# Substitutions in a minibinder against an archaeal UPF0033 domain

The target is a UPF0033 domain-containing protein from a Euryarchaeota archaeon.

Target sequence: MAAPHSQVLDVLGTYCPVPVIETRRVIRGLSEPLELKLLTDDPETLHDIPALLERTGGKVLSVEDHEPGGWCLTLRLEPQKSA

Starting binder sequence: SILDKIEKQARKVLKEFGIDVEVAVMPAEEAKEFEGMKKGLVIVVEDLEDGTYEIYVKAVKDGRSALIMFEADEDDEEKYREKIREAVEKVFNQ

The two are predicted to dock like this:
Amino acid sequence: MAAPHSQVLDVLGTYCPVPVIETRRVIRGLSEPLELKLLTDDPETLHDIPALLERTGGKVLSVEDHEPGGWCLTLRLEPQKSA
Amino acid sequence: SILDKIEKQARKVLKEFGIDVEVAVMPAEEAKEFEGMKKGLVIVVEDLEDGTYEIYVKAVKDGRSALIMFEADEDDEEKYREKIREAVEKVFNQ
């Protein structure tokens, strides 16, 4: 198994809808599935990301607290046309 | 511009509901500098470069919010209005 190069998308300090927009951009650029760690301190993102993934065929694998604040969401993202 | 058309539809919807709140419409490239909004509409437009756009409509009131995401072309003004109305109804009309 190749070690996953978990891509990290750091959107700390931004406000909705920016975290969703940036995640959508990552999804749009995919040619194969990706595991992404999304770093956010915007609580609305916790609700908006699952909704985006439902539209685009991905899923939230985990949500963990992020020191010094916010959350780390581990996401499975799918290339478009499979959603 | 599509930004002007969207802002026009947003203001029409707010007038339909008798609501006087802030409207911010911006291209996606400017959204990272946005510092948030406590009450009103934030609309972000991303050019998909194939004649279509991804449009994010965020309605915010006193800690409540709703995000509507949709694709449209430059001339879908009725679709802009319908989607903006949906967001406004979720947040401003109980």

All structures and binding effects here are predicted, not measured, and may be mistaken.

1. The first mutant changes the binder by Gly36Ala, Glu46Asn, Leu67His and Glu71Ser. On the target, Gly36 grazes Tyr15, Glu46 forms salt bridges with Arg25 and Arg28, Leu67 rests against Val20 and Asp48, and Glu71 pairs with Arg24. The predicted outcome is far looser binding than with the parent sequence, here the starting design. The mutant cannot be placed reliably on the target. Removing two acids that face arginines while making a hydrophobic contact polar may be too much at once.

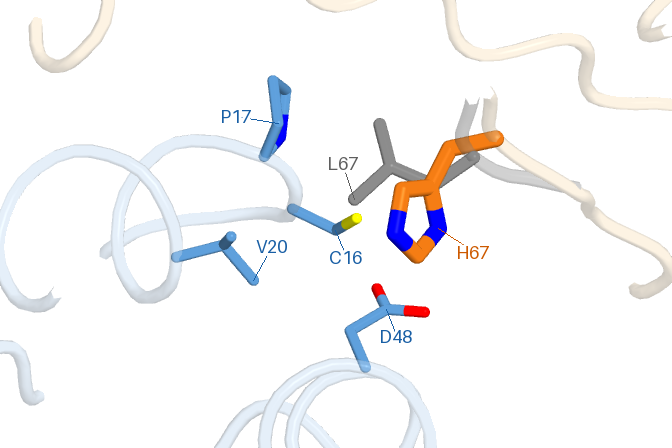
Leu67His laid onto the parent's pose near target Cys16, Pro17, Val20 and Asp48, with the old side chain gray, the new one orange and target residues blue. Dashes in these pictures mark polar contacts in a single prediction; the text follows the consensus of the predictions, so the two can differ.

2. Glu46Asp and Glu54Asp shorten two acids on neighboring strands, which pair with target Arg25 and Arg28, and with Arg55, respectively. Once both are introduced, the binder is predicted to become tighter, and this mutant becomes the parent sequence. Asp46 keeps Arg25, Asp54 switches to Arg24 and Arg28, and binder Glu71 also reaches Arg28. The shorter acids seem to fit this arginine cluster better.

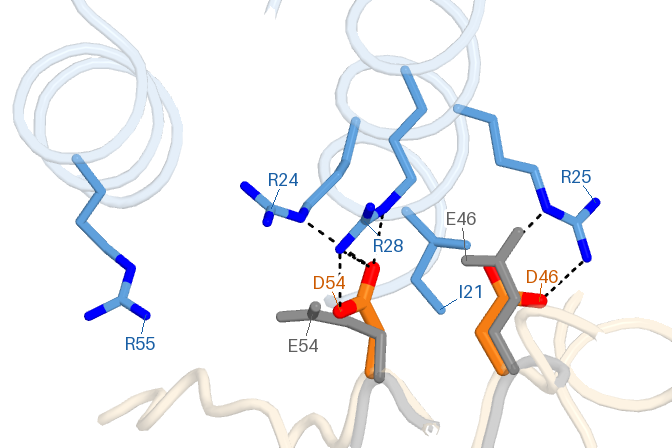
Glu46Asp and Glu54Asp with target Ile21, Arg24, Arg25, Arg28 and Arg55.

3. Val44Leu and Met69Trp enlarge two strand residues. Val44 lies against target Pro17 and Ile21, and Met69 against Ala51 and Leu52. The binder with both is expected to underperform the parent sequence, which stays. Leu44 keeps the same partners and Trp69 reaches target Arg24, Arg55 and Thr56, but binder Lys32, Tyr56 and Leu67 each lose a packing contact. The added bulk may unseat its neighbors.

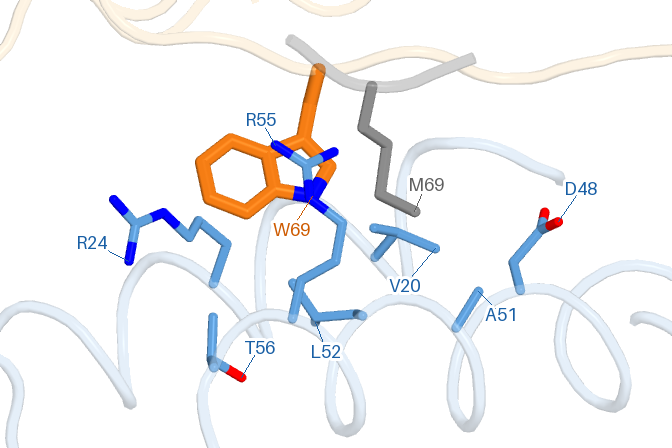
Met69Trp with target Arg24, Ala51, Leu52, Arg55 and Thr56.

4. Phe34Tyr alters a loop residue that brushes target Tyr15, and Tyr56Met replaces a ring covering target Pro17, Val20 and Ile21. If these were made, binding would probably be severely compromised, so the parent stays. Tyr34 makes no lasting contact. Met56 keeps the ring's partners, but binder Lys32 loses its salt bridge and Lys58 its hydrogen bond. A flexible chain may support the interface less well than a ring.

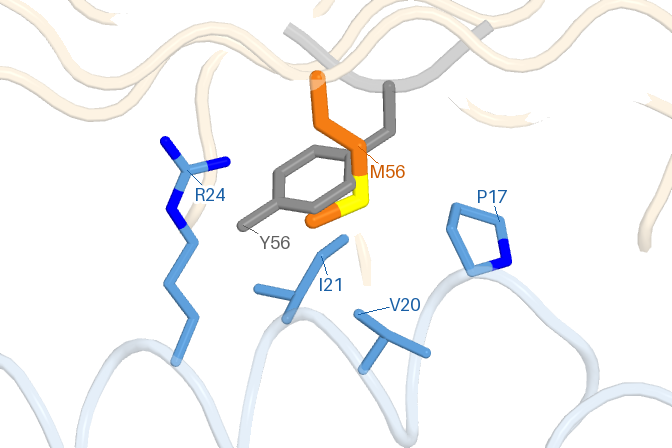
Tyr56Met with target Pro17, Val20, Ile21 and Arg24.

5. Next come Asp54Glu, Ser65Ala, Leu67Ser and Phe70His. On the target, Asp54 bridges Arg24 and Arg28, Ser65 hydrogen-bonds to Glu44, Leu67 contacts Cys16, Pro17, Val20 and Asp48, and Phe70 skims Arg55. Placed in the parent sequence, they shift predicted binding very unfavorably and are dropped. The pose moves, Glu54 misses Arg28, Ala65 cannot keep the hydrogen bond, and Ser67 and His70 disengage. Losing leucine's hydrophobic surface is a plausible cause, though not an isolated one.

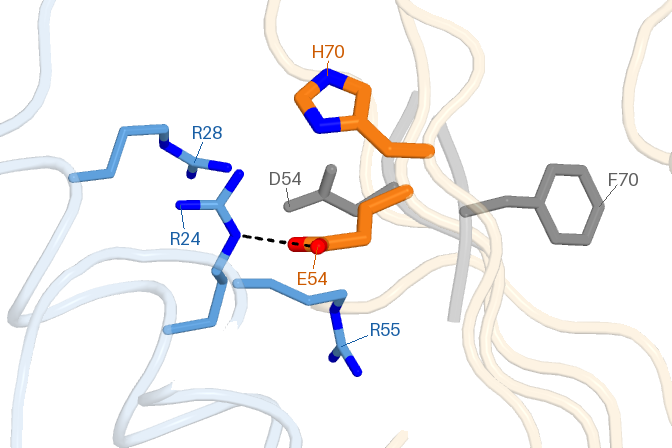
Asp54Glu and Phe70His with target Arg24, Arg28 and Arg55.

6. Ala31Glu adds an acid at a helix position just touching target Val18, while Tyr56Phe removes the hydroxyl from the ring over target Pro17, Val20 and Ile21. For this mutant, the modelled interface binds worse, and the parent stays. Glu31 meets Val18 but sits near target Glu22, where like charges may repel. Phe56 trades Pro17 for Arg24, and binder Val44 also loses Pro17.

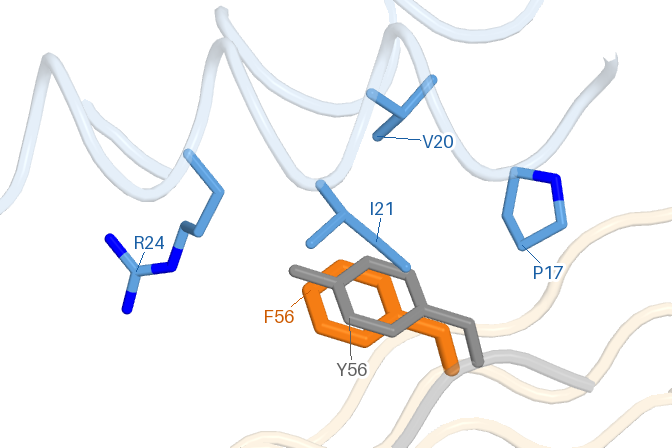
Tyr56Phe with target Pro17, Val20, Ile21 and Arg24.

7. This mutant combines Gly36Lys, Glu49Gly, Lys58Arg and Asn93Leu. Of the old residues, only Lys58 engages the target steadily, touching Cys16, hydrogen-bonding to its backbone and pairing with Glu44. The predicted outcome is a tighter binder, which becomes the parent sequence. Lys36 lies along target Tyr15 and forms salt bridges with Asp42 and Glu44. Arg58 keeps its partners without the hydrogen bond, and Gly49 and Leu93 stay out of contact. The new positive charge beside an acidic patch is the likeliest contributor.

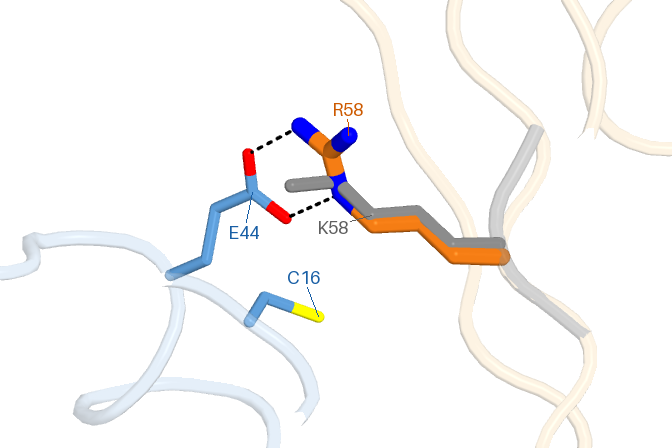
Lys58Arg with target Cys16 and Glu44.

8. Lys8Arg, in the first helix, and Ile19Val, in a loop, change binder residues with no regular target partner. Once they are introduced, the modelled binder is neither tighter nor weaker, and the parent is retained. The new residues are equally uninvolved, as one might expect of conservative swaps outside the interface.

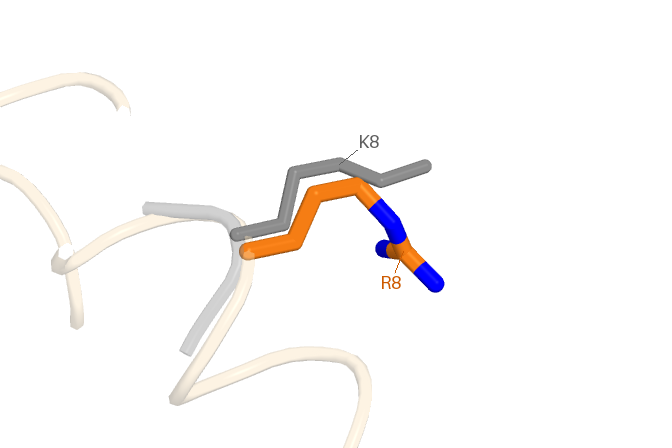
Lys8Arg, with no target residue near enough to draw.

9. Val44Met lengthens the side chain that meets target Pro17 and Ile21. The binder with this substitution is predicted to underperform the parent sequence by a wide margin and is discarded. Met44 keeps both partners, and binder Ala28 even gains Ile21, so the contacts do not explain the loss. Perhaps the space suits only a compact side chain.

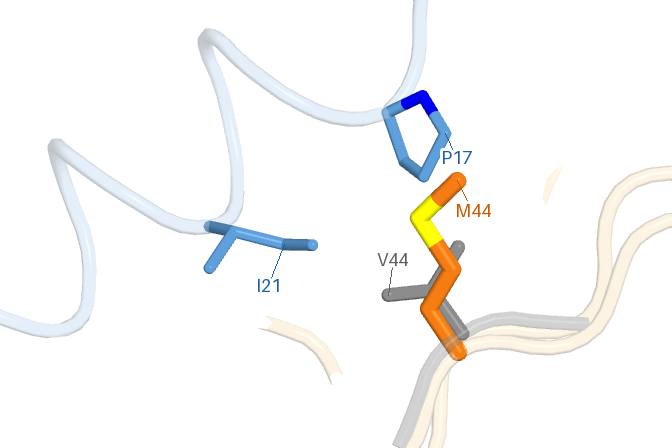
Val44Met with target Pro17 and Ile21.

10. Glu29Thr replaces a helix residue grazing target Arg25, and Val44Ile adds one carbon against target Pro17 and Ile21. If both were made, binding would probably be compromised, so the parent stays. Thr29 makes no lasting contact. Ile44 keeps its partners, but binder Tyr56 and Leu67 both lose target Val20, again suggesting little spare room at position 44.

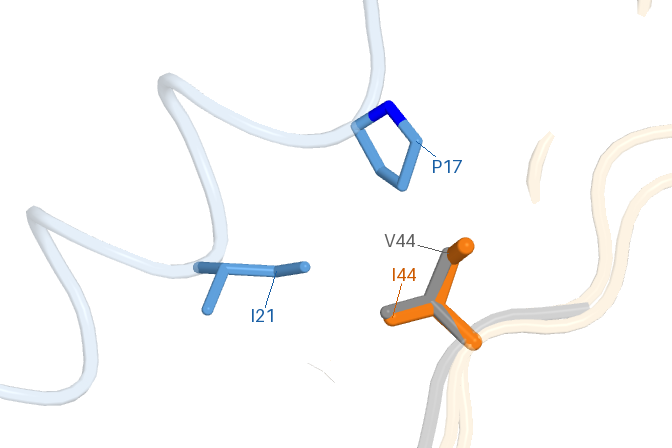
Val44Ile with target Pro17 and Ile21.

11. Lys36Val, Asp54Ser, Tyr56Phe and Met69Leu come together. On the target, Lys36 pairs with Asp42 and Glu44, Asp54 with Arg24 and Arg28, Tyr56 covers Pro17, Val20, Ile21 and Arg24, and Met69 touches Ala51, Leu52 and Arg55. In the parent sequence, they shift computed binding sharply for the worse and are not kept. Phe56 holds the same partners, but Val36 and Ser54 cannot form salt bridges, and Leu69 retains only Arg55. Lost charge pairing and lost packing probably both matter.

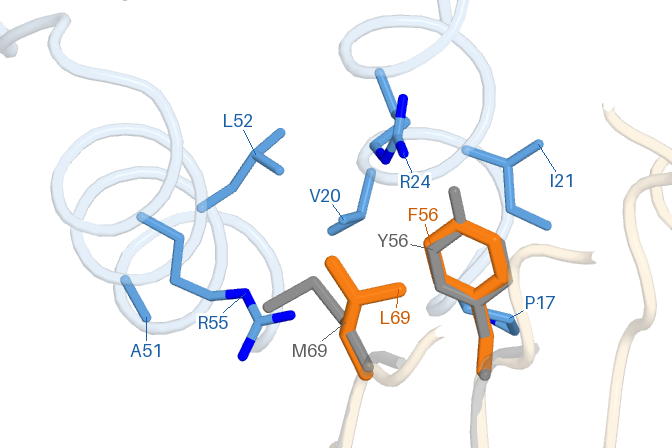
Tyr56Phe and Met69Leu with target Pro17, Val20, Ile21, Arg24, Ala51, Leu52 and Arg55.

12. Lys32Glu reverses a charge paired with target Glu22, and Tyr56Arg replaces the ring over target Pro17, Val20, Ile21 and Arg24. For this mutant, the interface is predicted to bind far worse, and the parent stays. No dependable binding arrangement emerges. In the parent's pose, Glu32 would face an acid and Arg56 a hydrophobic patch bordered by arginine, so both could be repelled.

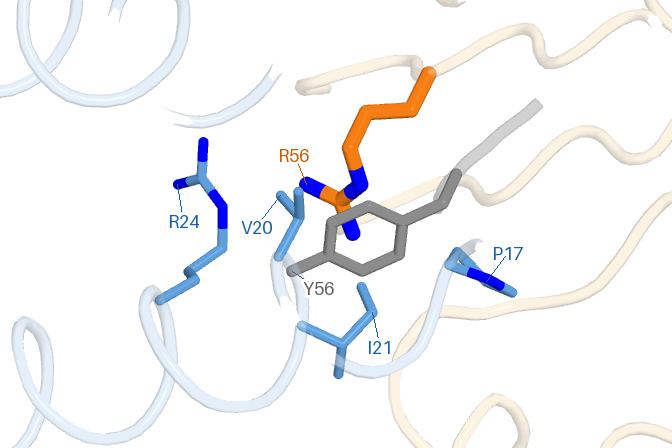
Tyr56Arg with target Pro17, Val20, Ile21 and Arg24.

13. This mutant carries Glu29Lys, Lys32Leu, Tyr56Trp and Leu67Phe. On the target, Glu29 brushes Arg25, Lys32 touches Val18 and pairs with Glu22, and Tyr56 and Leu67 share Pro17 and Val20. The predicted outcome is a far looser binder, so the parent stays. Lys29 is unengaged, Leu32 meets Thr14 and Val18 without a salt bridge, Trp56 loses Pro17, and Phe67 keeps only Val20. The larger rings may fit this patch poorly.

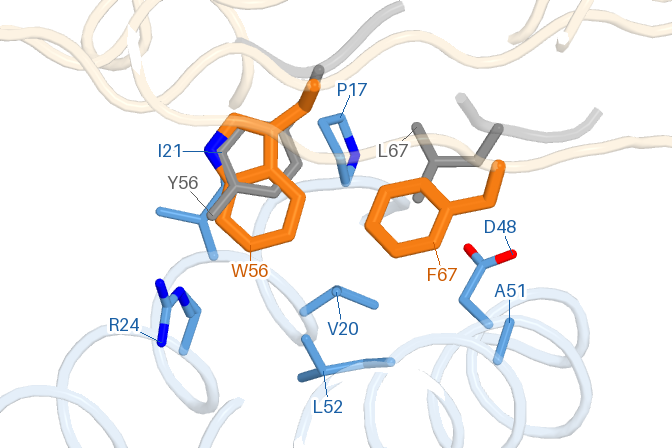
Tyr56Trp and Leu67Phe with target Pro17, Val20, Ile21, Arg24 and Asp48.

14. Met69Glu puts an acid where methionine contacts target Ala51, Leu52 and Arg55 and makes a backbone hydrogen bond to Arg55. Once it is introduced, the modelled binder becomes weaker, and the parent stays. Glu69 gains a salt bridge with Arg55 but gives up Ala51, Leu52 and the hydrogen bond. An ion pair apparently cannot repay those losses.

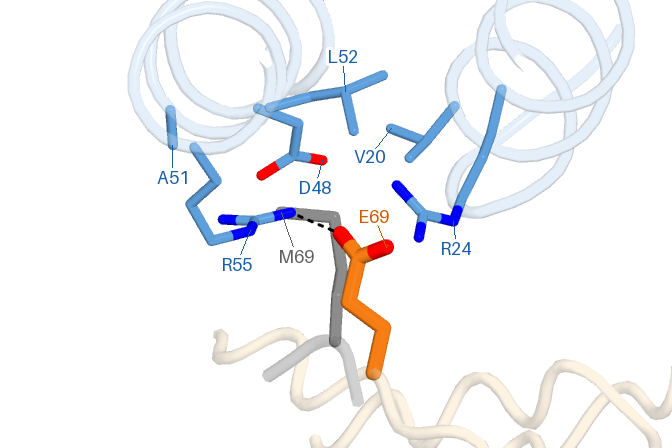
Met69Glu with target Ala51, Leu52 and Arg55.

15. Asp54Trp replaces the acid bridging target Arg24 and Arg28. The binder with this substitution is expected to fall far short of the parent sequence and is set aside. Trp54 still leans on Arg24, but both salt bridges vanish. With nothing else changed, this points to a need for a small, negative side chain here.

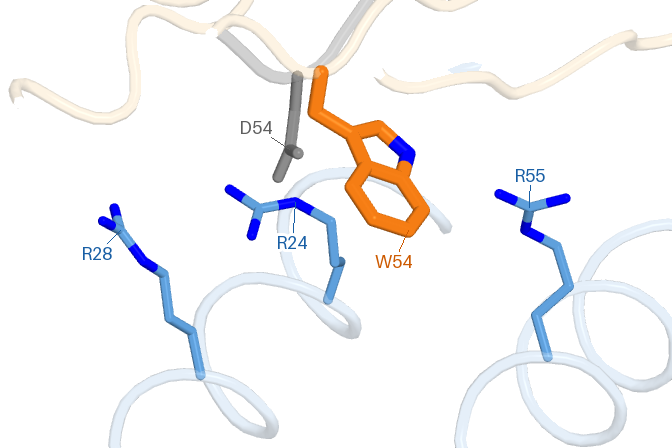
Asp54Trp with target Arg24, Arg28 and Arg55.

16. Leu93Met alters a residue in the binder's last helix that has no steady partner on the target. If it were made, binding would probably be untouched, and the parent is kept. Met93 also stays clear of the target, which likely explains the indifference.

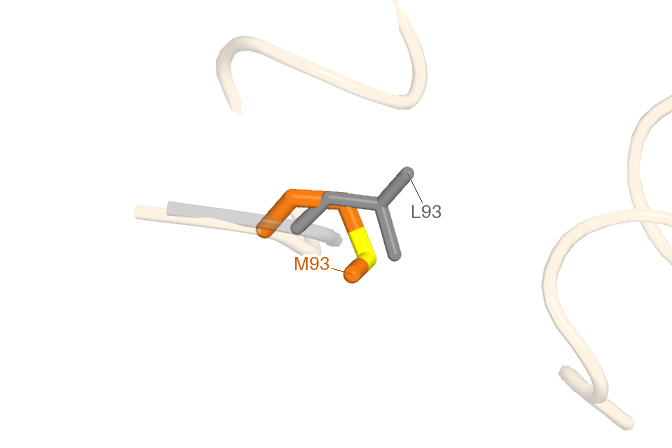
Leu93Met, with no target residue near enough to draw.

17. Leu48Asn, Ser65Ala, Glu89Arg and Lys90Arg are combined. Leu48 rests against target Arg28, Ser65 hydrogen-bonds to target Glu44, and the other two lie outside the interface. Placed in the parent sequence, they leave predicted binding about where it was and are not adopted. Asn48 adds a hydrogen bond to Arg28, Ala65 loses the one to Glu44, and binder Met69 loses its backbone bond. The new arginines find no partner. Gains and losses may cancel.

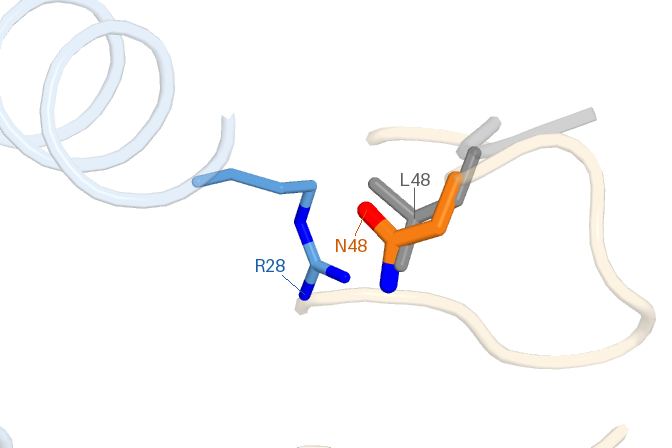
Leu48Asn with target Arg28.

18. Val42Leu enlarges a strand residue that makes no consistent target contact. For this mutant, the modelled interface binds better, and it becomes the parent sequence. Leu42 just reaches target Cys16 and Pro17, and binder Ala28 gains Ile21, although Lys32 loses Val18 and nears the like-charged Arg25, and Tyr56 loses Arg24. Leucine may fill a small gap, but these mixed changes explain the gain only partly.

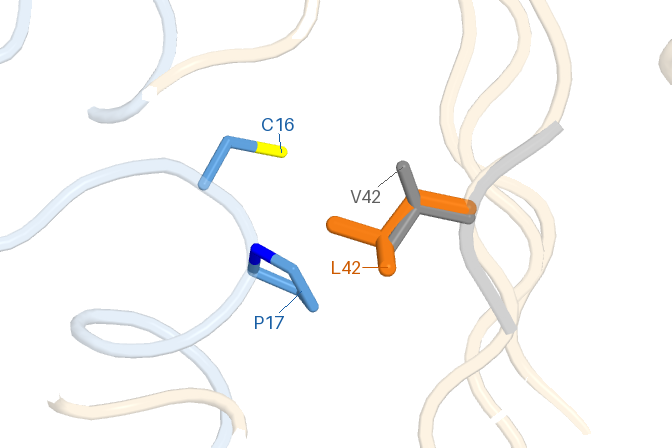
Val42Leu with target Cys16 and Pro17.

The best design carries Gly36Lys, Val42Leu, Glu46Asp, Glu49Gly, Glu54Asp, Lys58Arg and Asn93Leu. It has a confidently modelled interface and is predicted to bind far better than the starting design.

Final binder sequence: SILDKIEKQARKVLKEFGIDVEVAVMPAEEAKEFEKMKKGLLIVVDDLGDGTYDIYVRAVKDGRSALIMFEADEDDEEKYREKIREAVEKVFLQ

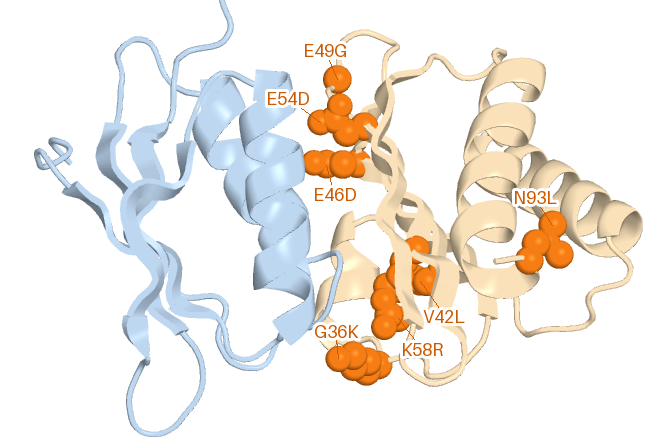
The final complex, with the target pale blue, the binder pale orange and side chains that differ from the start as orange spheres.

Against this target, the predictions favor a closely fitted hydrophobic center. Binder Val44, Tyr56 and Leu67 cover target Pro17, Val20 and Ile21, Leu42 sits at the edge, and Met69 covers target Ala51 and Leu52. Every mutant that replaces Tyr56 or Leu67 fares worse, though always alongside other substitutions.

Around that center, the predictions favor complementary charges. Short acids at binder positions 46 and 54, joined by Glu29 and Glu71, face target Arg24, Arg25 and Arg28. Binder Lys36 and Arg58 face the acidic patch of target Asp42 and Glu44, and Lys32 pairs with target Glu22.

The changes to avoid, as modelled, are anything larger than valine at position 44, bigger rings or polar replacements in the center, an acid at 69, loss of the acid at 54, and new acids near target Glu22. Conservative substitutions away from the interface are predicted to change little.